User: The target is a STAS-like domain-containing protein from Vibrionaceae.

Target sequence: MSKEIKLSSHMKFAHARYRKDGGDNSAEAFREDVLLPALKKNSTVTLDMTSDFGFPMSFSEELFGGIIRRGDLSAEELLTQLNVVSDDPFESDLIIRLIKRAKS

Starting nanobody, numbered sequentially along the chain: QVQLVESGGGLVQSGDSLRLSCTASGRTSDIELMGWYRQAPGKRRELVADILRDGDPFYADSVKGRFTISRDNTKDTVYLQMNSLKPEDTAVYYCNAELDTESGFYWGKGTQVTVSS

The predicted pose of the binder on its target:
């Protein structure tokens, strides 16, 4: 099964690592409520990270590094299941590194 | 805006060491990630190493064990210690930074490192 998700459809703008600081616009909220459930139900997930507002470094690190820190998926498993779409190849490469550098 | 100025490049022989420095100015309090990329002639710009504000480093496989990245947040400066240099390390080395508060990368103008055999 595969699933396509547009990240910017789930928030008004990207703000903060944690739900306590950014509510529904936070990396934590999207990770927990949308991305992880989709990864659990599907063999592949395509995450479209294009937007009018962009995603700050801290948001992206919490979104992707946070998955690894939870311990539910290894970096290798996540990199196999997740396909990130971005207009900037440096952002795509950065996201791969954020996944690889995170520790559980 | 953030401005990045590199220094420390040069011509050295195989086996030598060099230390690169990159100092940021402007909106430096928001810099979360600093790092180094390099571009050899005819190749794409590729990551060498980067480092988060908390000091967590990441290295490309080709430089692990030979290069060390470090960061002084009080001076807004990132360093790359390059040991055991090889001719294949020859490239223009670019400093980069990314802010917590916005997406996108800031780049320095680059510094040439040339390693002769």
């Amino acid at each position: 099964m595969s699933k396509e998700i547009k990240l910017s459809s789930h928030m008004k703008f990207a703000h903060a690592r944690y739900r306590k600081d950014g509510g529904d616009n936070s990396a934590e909220a999207f990770r927990e409520d949308v991305l992880l459930p989709a990864l659990k139900k599907n063999s592949t997930v395509t995450l479209d990270m294009t937007s009018d507002f962009g995603f700050p470094m801290s948001f992206s690190e919490e979104l992707f590094g946070g998955i690894i820190r939870r311990g539910d998926l290894s970096a290798e498993e996540l990199l196999t299941q997740l396909n990130v779409v971005s207009d900037d190849p440096f952002e795509s490469d950065l996201i791969i590194r954020l996944i690889k550098r995170a520790k559980s | 805006q953030v401005q990045l100025v590199e220094s420390g490049g040069g011509l050295v022989q195989s086996g030598d060491s060099l230390r690169l420095s990159c100092t940021a100015s402007g909106r430096t309090s928001d810099i979360e990630l600093m790092g180094w990329y390099r571009q050899a002639p005819g190749k794409r710009r590729e990551l060498v190493a980067d480092i988060l504000r908390d000091g967590d480093p990441f290295y490309a496989d080709s430089v692990k064990g030979r290069f060390t990245i470090s960061r002084d947040n009080t001076k807004d400066t990132v360093y790359l210690q390059m040991n055991s240099l090889k001719p294949e390390d020859t490239a223009v080395y670019y400093c980069n930074a990314e802010l917590d508060t916005e997406s996108g990368f800031y780049w320095g103008k680059g510094t040439q490192v040339t390693v002769s055999s």

Advisor: All structures and outcomes here are a structural model's predictions, plausible but untested by experiment.

User: What does Leu33Glu + Phe58Tyr + Asp100Leu do to the nanobody?

Advisor: Leu33 rests on the target's Met57, Phe58 lies against its Arg97, Lys100 and Arg101, and Asp100 grazes its Pro56 to Ser58. The candidate is predicted to bind far more weakly and has no reliable pose. Putting a charge beside the greasy methionine may be costly, though the replacements cannot be judged separately.

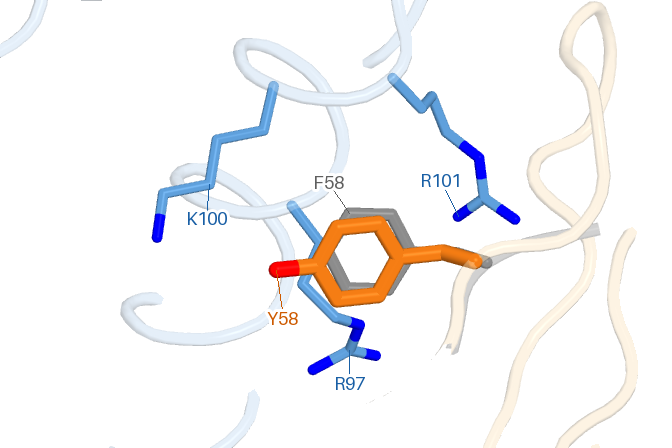
Phe58Tyr, overlaid on the earlier pose near Arg97, Lys100 and Arg101, with the old side chain gray, the new orange and target residues blue. Here and below, any dashes link polar atoms that lie close in one sampled model; the text counts only contacts that most of the models share.

User: And Leu52Gln + Thr101Ile + Glu102Pro?

Advisor: Leu52 leans on the target's Arg101, while Thr101 and Glu102 skim its Pro56, with Glu102 also near Met57. These replacements are computed to be highly unfavorable, leaving the binding position uncertain. Glutamine may cover the arginine's hydrocarbon stem poorly, or proline may distort the CDR3 loop.

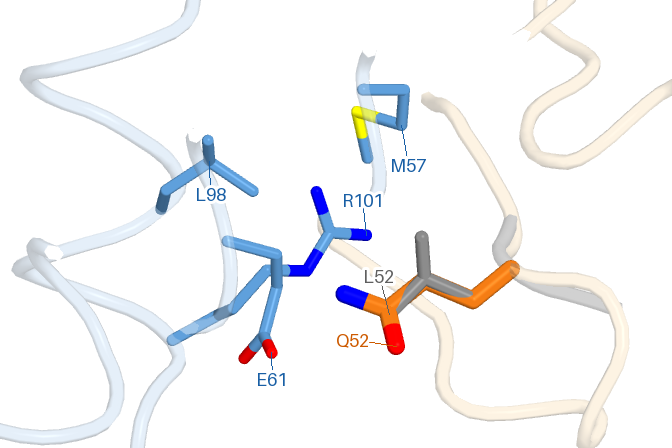
Leu52Gln, overlaid on the earlier pose near target Met57, Glu61, Leu98 and Arg101.

User: What about Ser29Phe?

Advisor: Ser29, in CDR1, has no lasting contact with the target. The replacement is predicted to strengthen binding, and this candidate becomes the working design. Phe29 makes no steady contact either, but the binder's Asp100 gains backbone hydrogen bonds with target Met57 and Ser58, and Asp50 gains one with Arg101. The binder's Glu98 and Phe105 ease away from Met57 and Leu94, respectively. The benefit seems indirect, perhaps through how the loops settle.

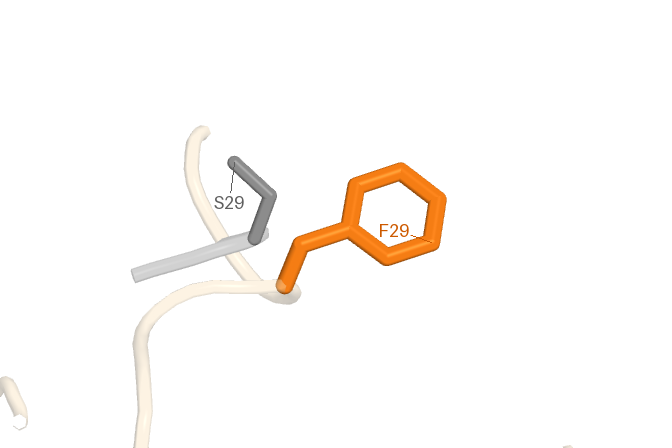
Ser29Phe, with no target residue near enough to draw.

User: How does Phe58Trp fare?

Advisor: Phe58, in CDR2, lies against the target's helical Arg97, Lys100 and Arg101. Tryptophan is predicted to be severely damaging, and no dependable pose emerges. Aromatic rings often suit long basic side chains, but the double ring may be too bulky here.

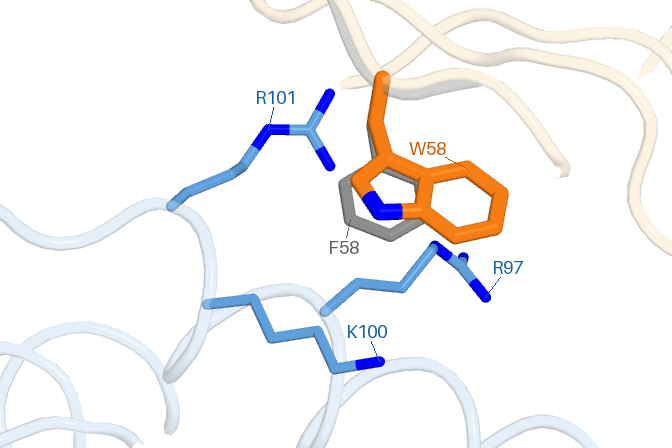
Phe58Trp, overlaid on the earlier pose beside target Arg97, Lys100 and Arg101.

User: What happens with Leu33Ile + Leu52Phe + Glu102Ser + Ser103Thr?

Advisor: The leucines meet target Met57 and Arg101, respectively, and Glu102 brushes Pro56. Ser103 hydrogen-bonds to the target's Phe53 backbone and nestles against Gly54 and Phe55. The set is predicted to weaken binding greatly, with no clear docking position. Extra branching or bulk could spoil close fits, but the culprit is unknown.

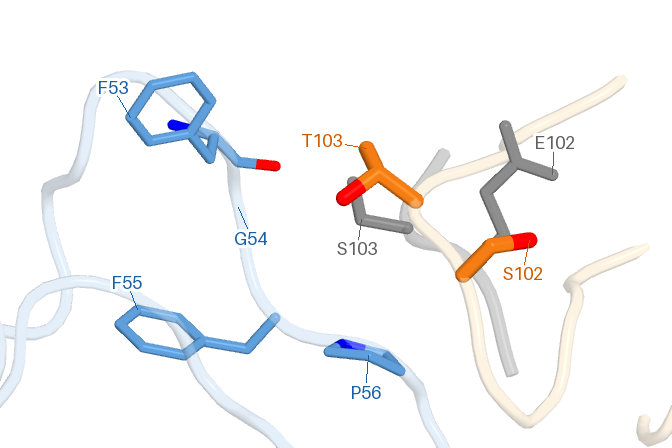
Ser103Thr + Glu102Ser, overlaid on the earlier pose along target Phe53 to Pro56.

User: And Phe29Ser + Asp56Ser + Phe58Ile?

Advisor: Phe29 makes no steady contact, Asp56 forms a salt bridge and a backbone hydrogen bond with target Arg101, and Phe58 covers the basic helix there. Much weaker binding is predicted, without a trustworthy pose. Besides undoing the earlier gain, the candidate removes both an acid and a ring that probably suit this positive patch.

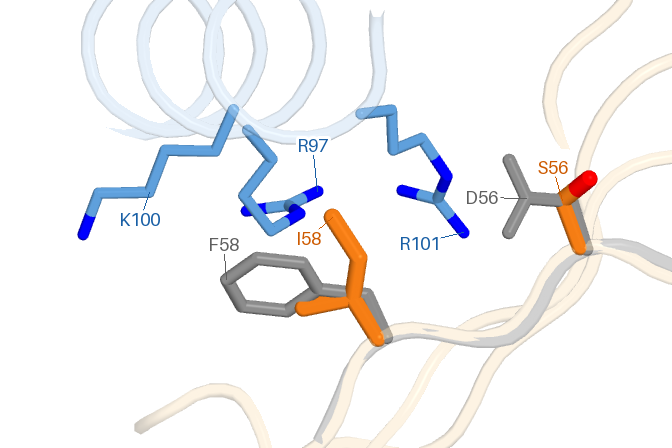
Phe58Ile + Asp56Ser, overlaid on the earlier pose near target Arg97, Lys100 and Arg101.

User: What does Glu102Gly do?

Advisor: Glu102 only brushes the target's Pro56. The replacement is computed to be unfavorable. Gly102 skims target Phe53 to Pro56, and the binder's Glu98 and Asp100 gain contacts with Met57. However, Asp100 loses its hydrogen bonds to target Ser58, and Tyr37 loses its bond to Arg97. Glycine may leave CDR3 too flexible.

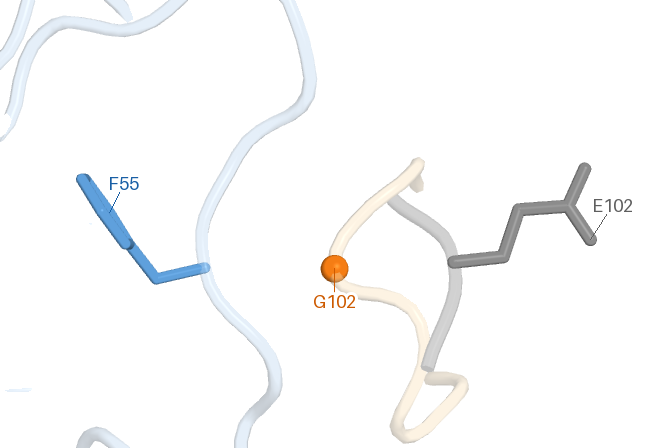
Glu102Gly near target Phe55, with the old binder overlaid on the new pose.

User: How about Asp50Met + Phe58Tyr + Ser103Gly + Phe105His?

Advisor: Asp50 forms salt bridges with target Arg97 and Arg101, beside Phe58's contacts. Ser103 holds the target's Phe53 to Phe55 loop, and Phe105 touches its Phe90. This candidate is predicted to bind far more weakly, and its placement is unresolved. Losing the acid between the arginines is a plausible cause, though not an isolated one.

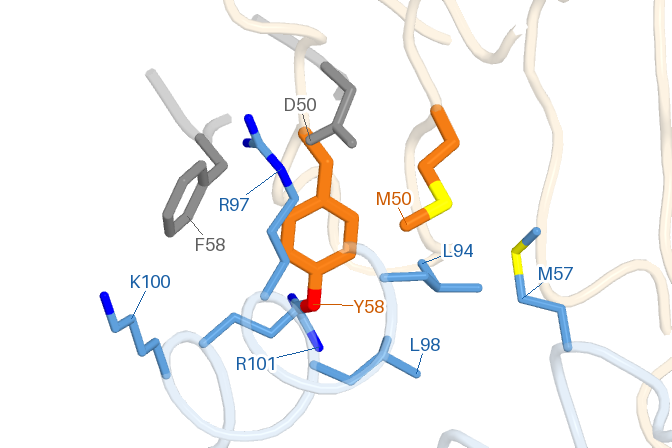
Phe58Tyr + Asp50Met, with target residues including Arg97, Lys100 and Arg101.

User: And Asp56Ser + Phe58Ile + Glu98Asp?

Advisor: Asp56 pairs with target Arg101, Phe58 lies along the same helix, and Glu98 grazes Met57 and Leu94. The combination is predicted to be very damaging, with no credible pose. Phe29 is retained this time, which casts suspicion on the repeated CDR2 replacements.

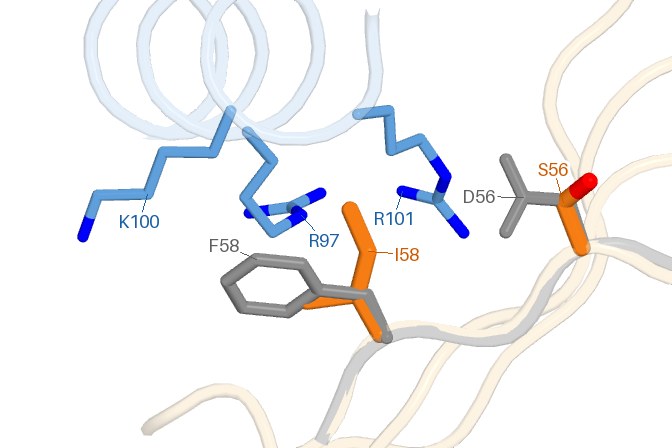
Phe58Ile + Asp56Ser, overlaid on the earlier pose beside target Arg97, Lys100 and Arg101.

User: What about Ser103Asn?

Advisor: Ser103 bonds to the target's Phe53 backbone and fits against Gly54 and Phe55. Asparagine is predicted to weaken binding, and it keeps only the Gly54 contact. The binder's Asp100 trades its backbone bond with target Met57 for a further bond to Ser58, while Glu98 settles against Met57. A small hydroxyl side chain probably fits this loop better than an amide.

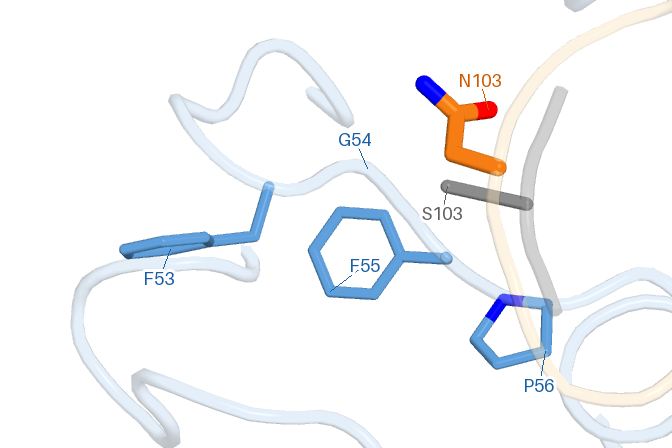
Ser103Asn beside target Phe53, Gly54, Phe55 and Pro56.

User: What does Ile51Glu do?

Advisor: Ile51 has only glancing contact with target Arg101. The candidate is predicted to bind more weakly. Glu51 forms no salt bridge, and backbone hydrogen bonds disappear between binder Asp50 and target Arg101, and between binder Asp100 and target Met57. This position usually faces the nanobody's core, where a charge could unsettle the loops.

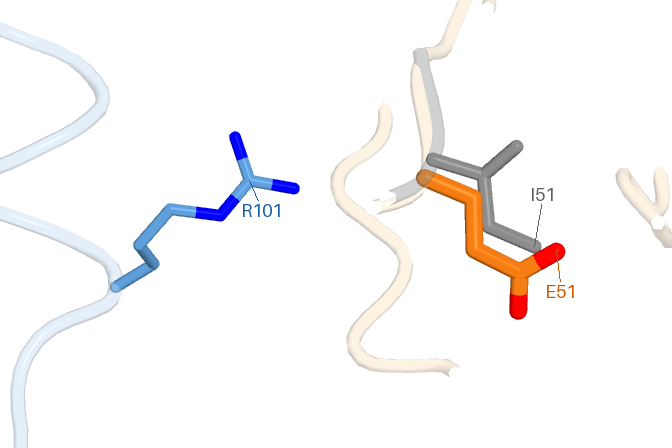
Ile51Glu near target Arg101.

User: And Phe58Tyr + Glu98Val + Gly104Asn?

Advisor: Phe58 lies against target Arg97, Lys100 and Arg101, Glu98 grazes Met57 and Leu94, and Gly104 makes no steady contact. Together the replacements are predicted to be advantageous, giving a new working design. Tyr58 keeps Arg97 and Lys100, Val98 sits against Met57, and Asn104 stays clear. The binder's Glu102 gains a backbone bond with Met57, Asp100 closes on Ser58 and Phe105 reaches Glu91, although Asp50 and Ser103 lose their bonds involving backbone atoms. Valine plausibly suits the methionine better than an acid does, but the credit is shared. Tyr58 alone evidently need not spoil the pose.

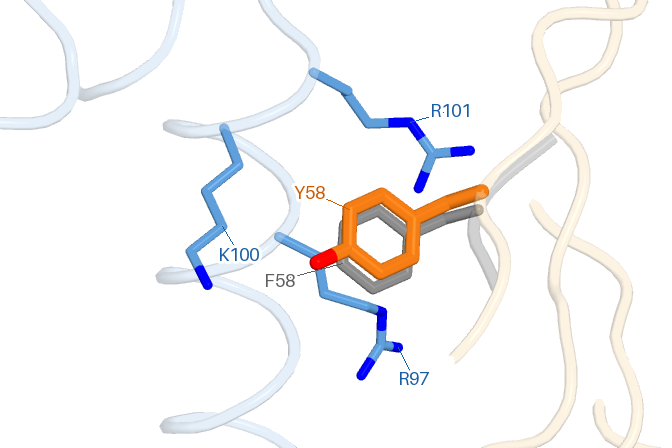
Phe58Tyr beside target Arg97, Lys100 and Arg101.

User: How does Leu33Phe fare?

Advisor: Leu33 now touches target Met57 and Leu94. Phenylalanine is computed to be unfavorable, even though it keeps both and also reaches Leu98 and Arg101. The contacts do not explain this, though the rigid ring may fit less comfortably.

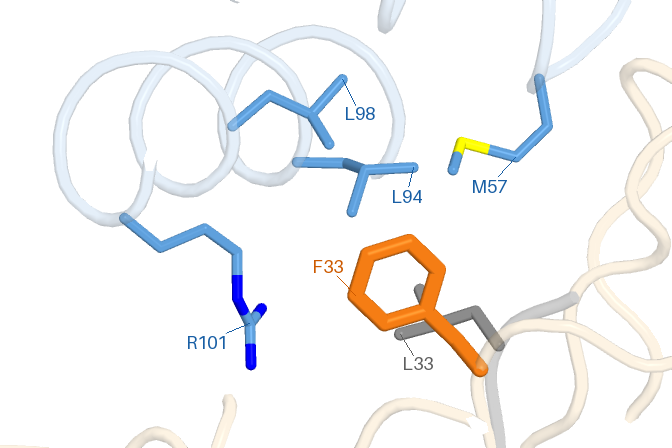
Leu33Phe among target Met57, Leu94, Leu98 and Arg101.

User: What about Glu32Arg + Leu33Tyr + Asp56Ser + Val98Ala?

Advisor: Glu32, Leu33 and Val98 surround target Met57, Leu33 also meets Leu94, and Asp56 pairs with Arg101. Binding is predicted to weaken sharply. Arg32 comes near the target's like-charged Arg17, Ser56 gives up the salt bridge, and Ala98 hardly reaches Met57. The binder's Arg45, Glu102 and Phe105 also lose contacts. Tyr33 bonds to target Arg97 and Ser103 regains Phe53, but repulsion and looser packing probably outweigh those gains.

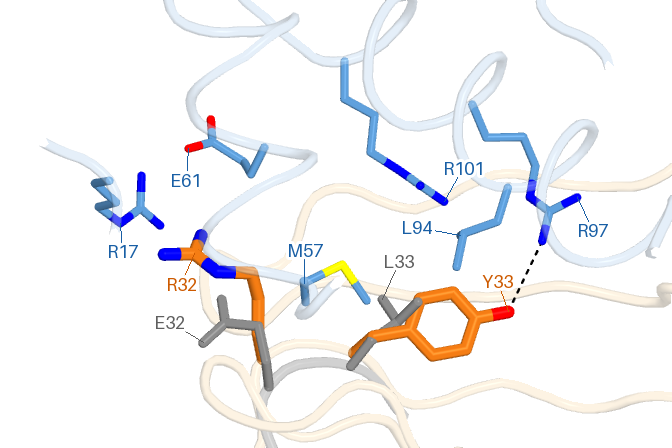
Leu33Tyr + Glu32Arg, with target residues including Arg17, Met57, Leu94 and Arg97.

User: And Asp56Ser + Tyr58Leu + Val98Asp + Thr101Gly?

Advisor: Asp56 and Tyr58 engage the target's basic helix, Val98 touches its Met57, and Thr101 skims its Pro56. This candidate is predicted to bind much more weakly and finds no convincing pose. Stripping CDR2 of an acid and a ring may again contribute, as may returning a charge beside Met57.

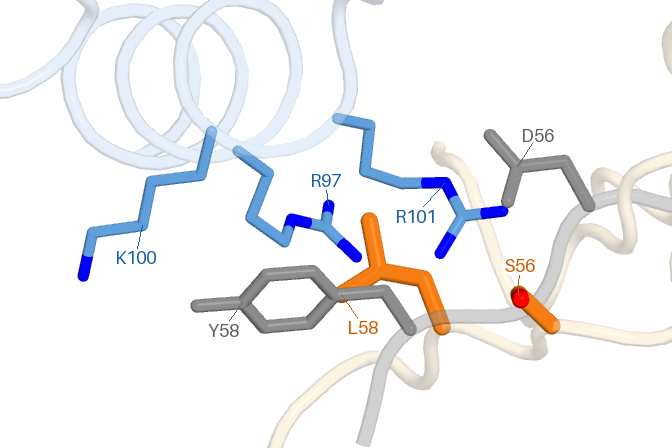
Tyr58Leu + Asp56Ser, overlaid on the earlier pose near target Arg97, Lys100 and Arg101.

User: What happens with Leu33Val + Ile51Leu + Leu52Tyr + Asp100His?

Advisor: Leu33 touches target Met57 and Leu94, Leu52 rests on Arg101 with Ile51 nearby, and Asp100 bonds through its backbone to Met57 and Ser58. The set is computed to be strongly unfavorable, and its pose is in doubt. Reshaping several nonpolar side chains may disrupt the fit, but no single cause stands out.

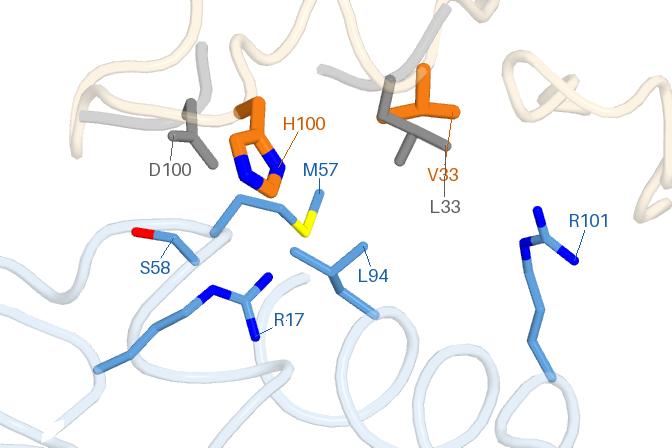
Asp100His + Leu33Val, overlaid on the earlier pose near target Arg17, Met57, Ser58 and Leu94.

User: And Asp100Tyr + Thr101Leu + Glu102Ser + Phe105Lys?

Advisor: Asp100 has backbone bonds with target Met57 and Ser58, Thr101 skims Pro56, Glu102 bonds to Met57's backbone, and Phe105 touches Phe90, Glu91 and Leu94. The candidate is predicted to bind more tightly and becomes the working design. Tyr100 preserves the backbone bonds and adds a hydrogen bond to target Arg17. Lys105 keeps Phe90 and forms a salt bridge with Glu91, while Leu101 and Ser102 make only light contact. The binder's Asn96 and Val98 meet Phe90 as Arg45 leaves it, and Asp50 regains its backbone bond with Arg101. The new polar pairings may explain the gain, though neither is tested alone.

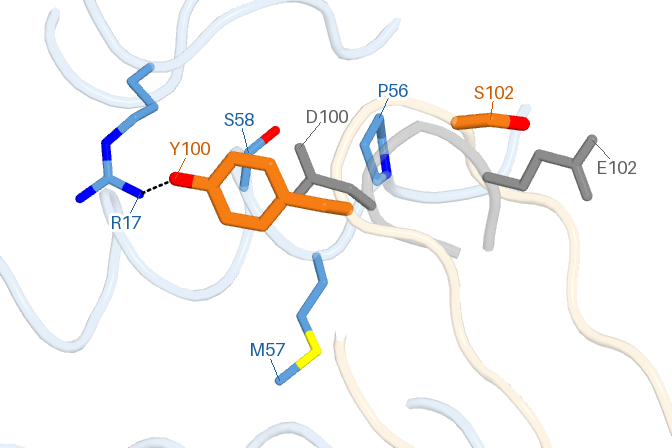
Asp100Tyr + Glu102Ser near target Arg17, Pro56, Met57 and Ser58.

User: Which design is best overall, and what does this target want?

Advisor: That last working design, carrying Ser29Phe + Phe58Tyr + Glu98Val + Asp100Tyr + Thr101Leu + Glu102Ser + Gly104Asn + Phe105Lys. It is predicted to bind far more tightly than the start, with a confidently modelled interface.

Final sequence: QVQLVESGGGLVQSGDSLRLSCTASGRTFDIELMGWYRQAPGKRRELVADILRDGDPYYADSVKGRFTISRDNTKDTVYLQMNSLKPEDTAVYYCNAVLYLSSNKYWGKGTQVTVSS

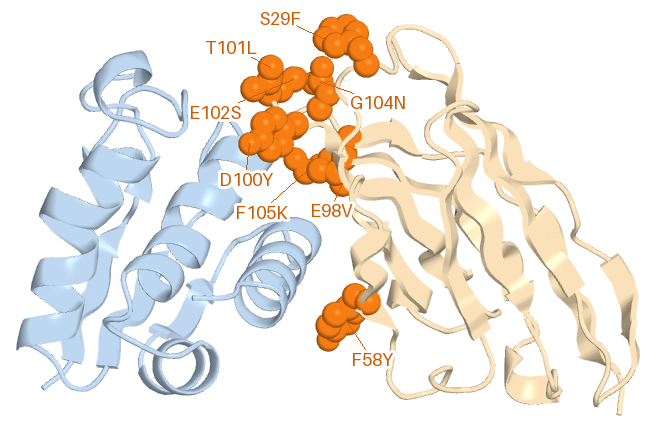
The final complex, with the target pale blue, the binder pale orange and side chains that differ from the start as orange spheres.

At the target's Arg97, Lys100 and Arg101, the predictions favor acids at binder positions 50 and 56, leucine at 52 and a single aromatic ring at 58. Target Met57 suits moderately sized nonpolar partners such as Leu33 and Val98, while target Phe90 is covered by Tyr37, Val98, Trp107 and their neighbors.

In CDR3, they favor backbone pairing with target Met57 and Ser58, and a small serine at 103 against the Phe53 to Phe55 loop. Tyr100 reaching target Arg17 and Lys105 pairing with Glu91 are favored as part of a group, and Phe29 appears to help from outside the interface.

The predictions argue against larger rings at binder positions 33 and 58, a charge at 51, glycine at 102 and asparagine at 103. Removing the CDR2 acids or placing a positive charge near target Arg17 also looks harmful, although that evidence comes only from combined replacements.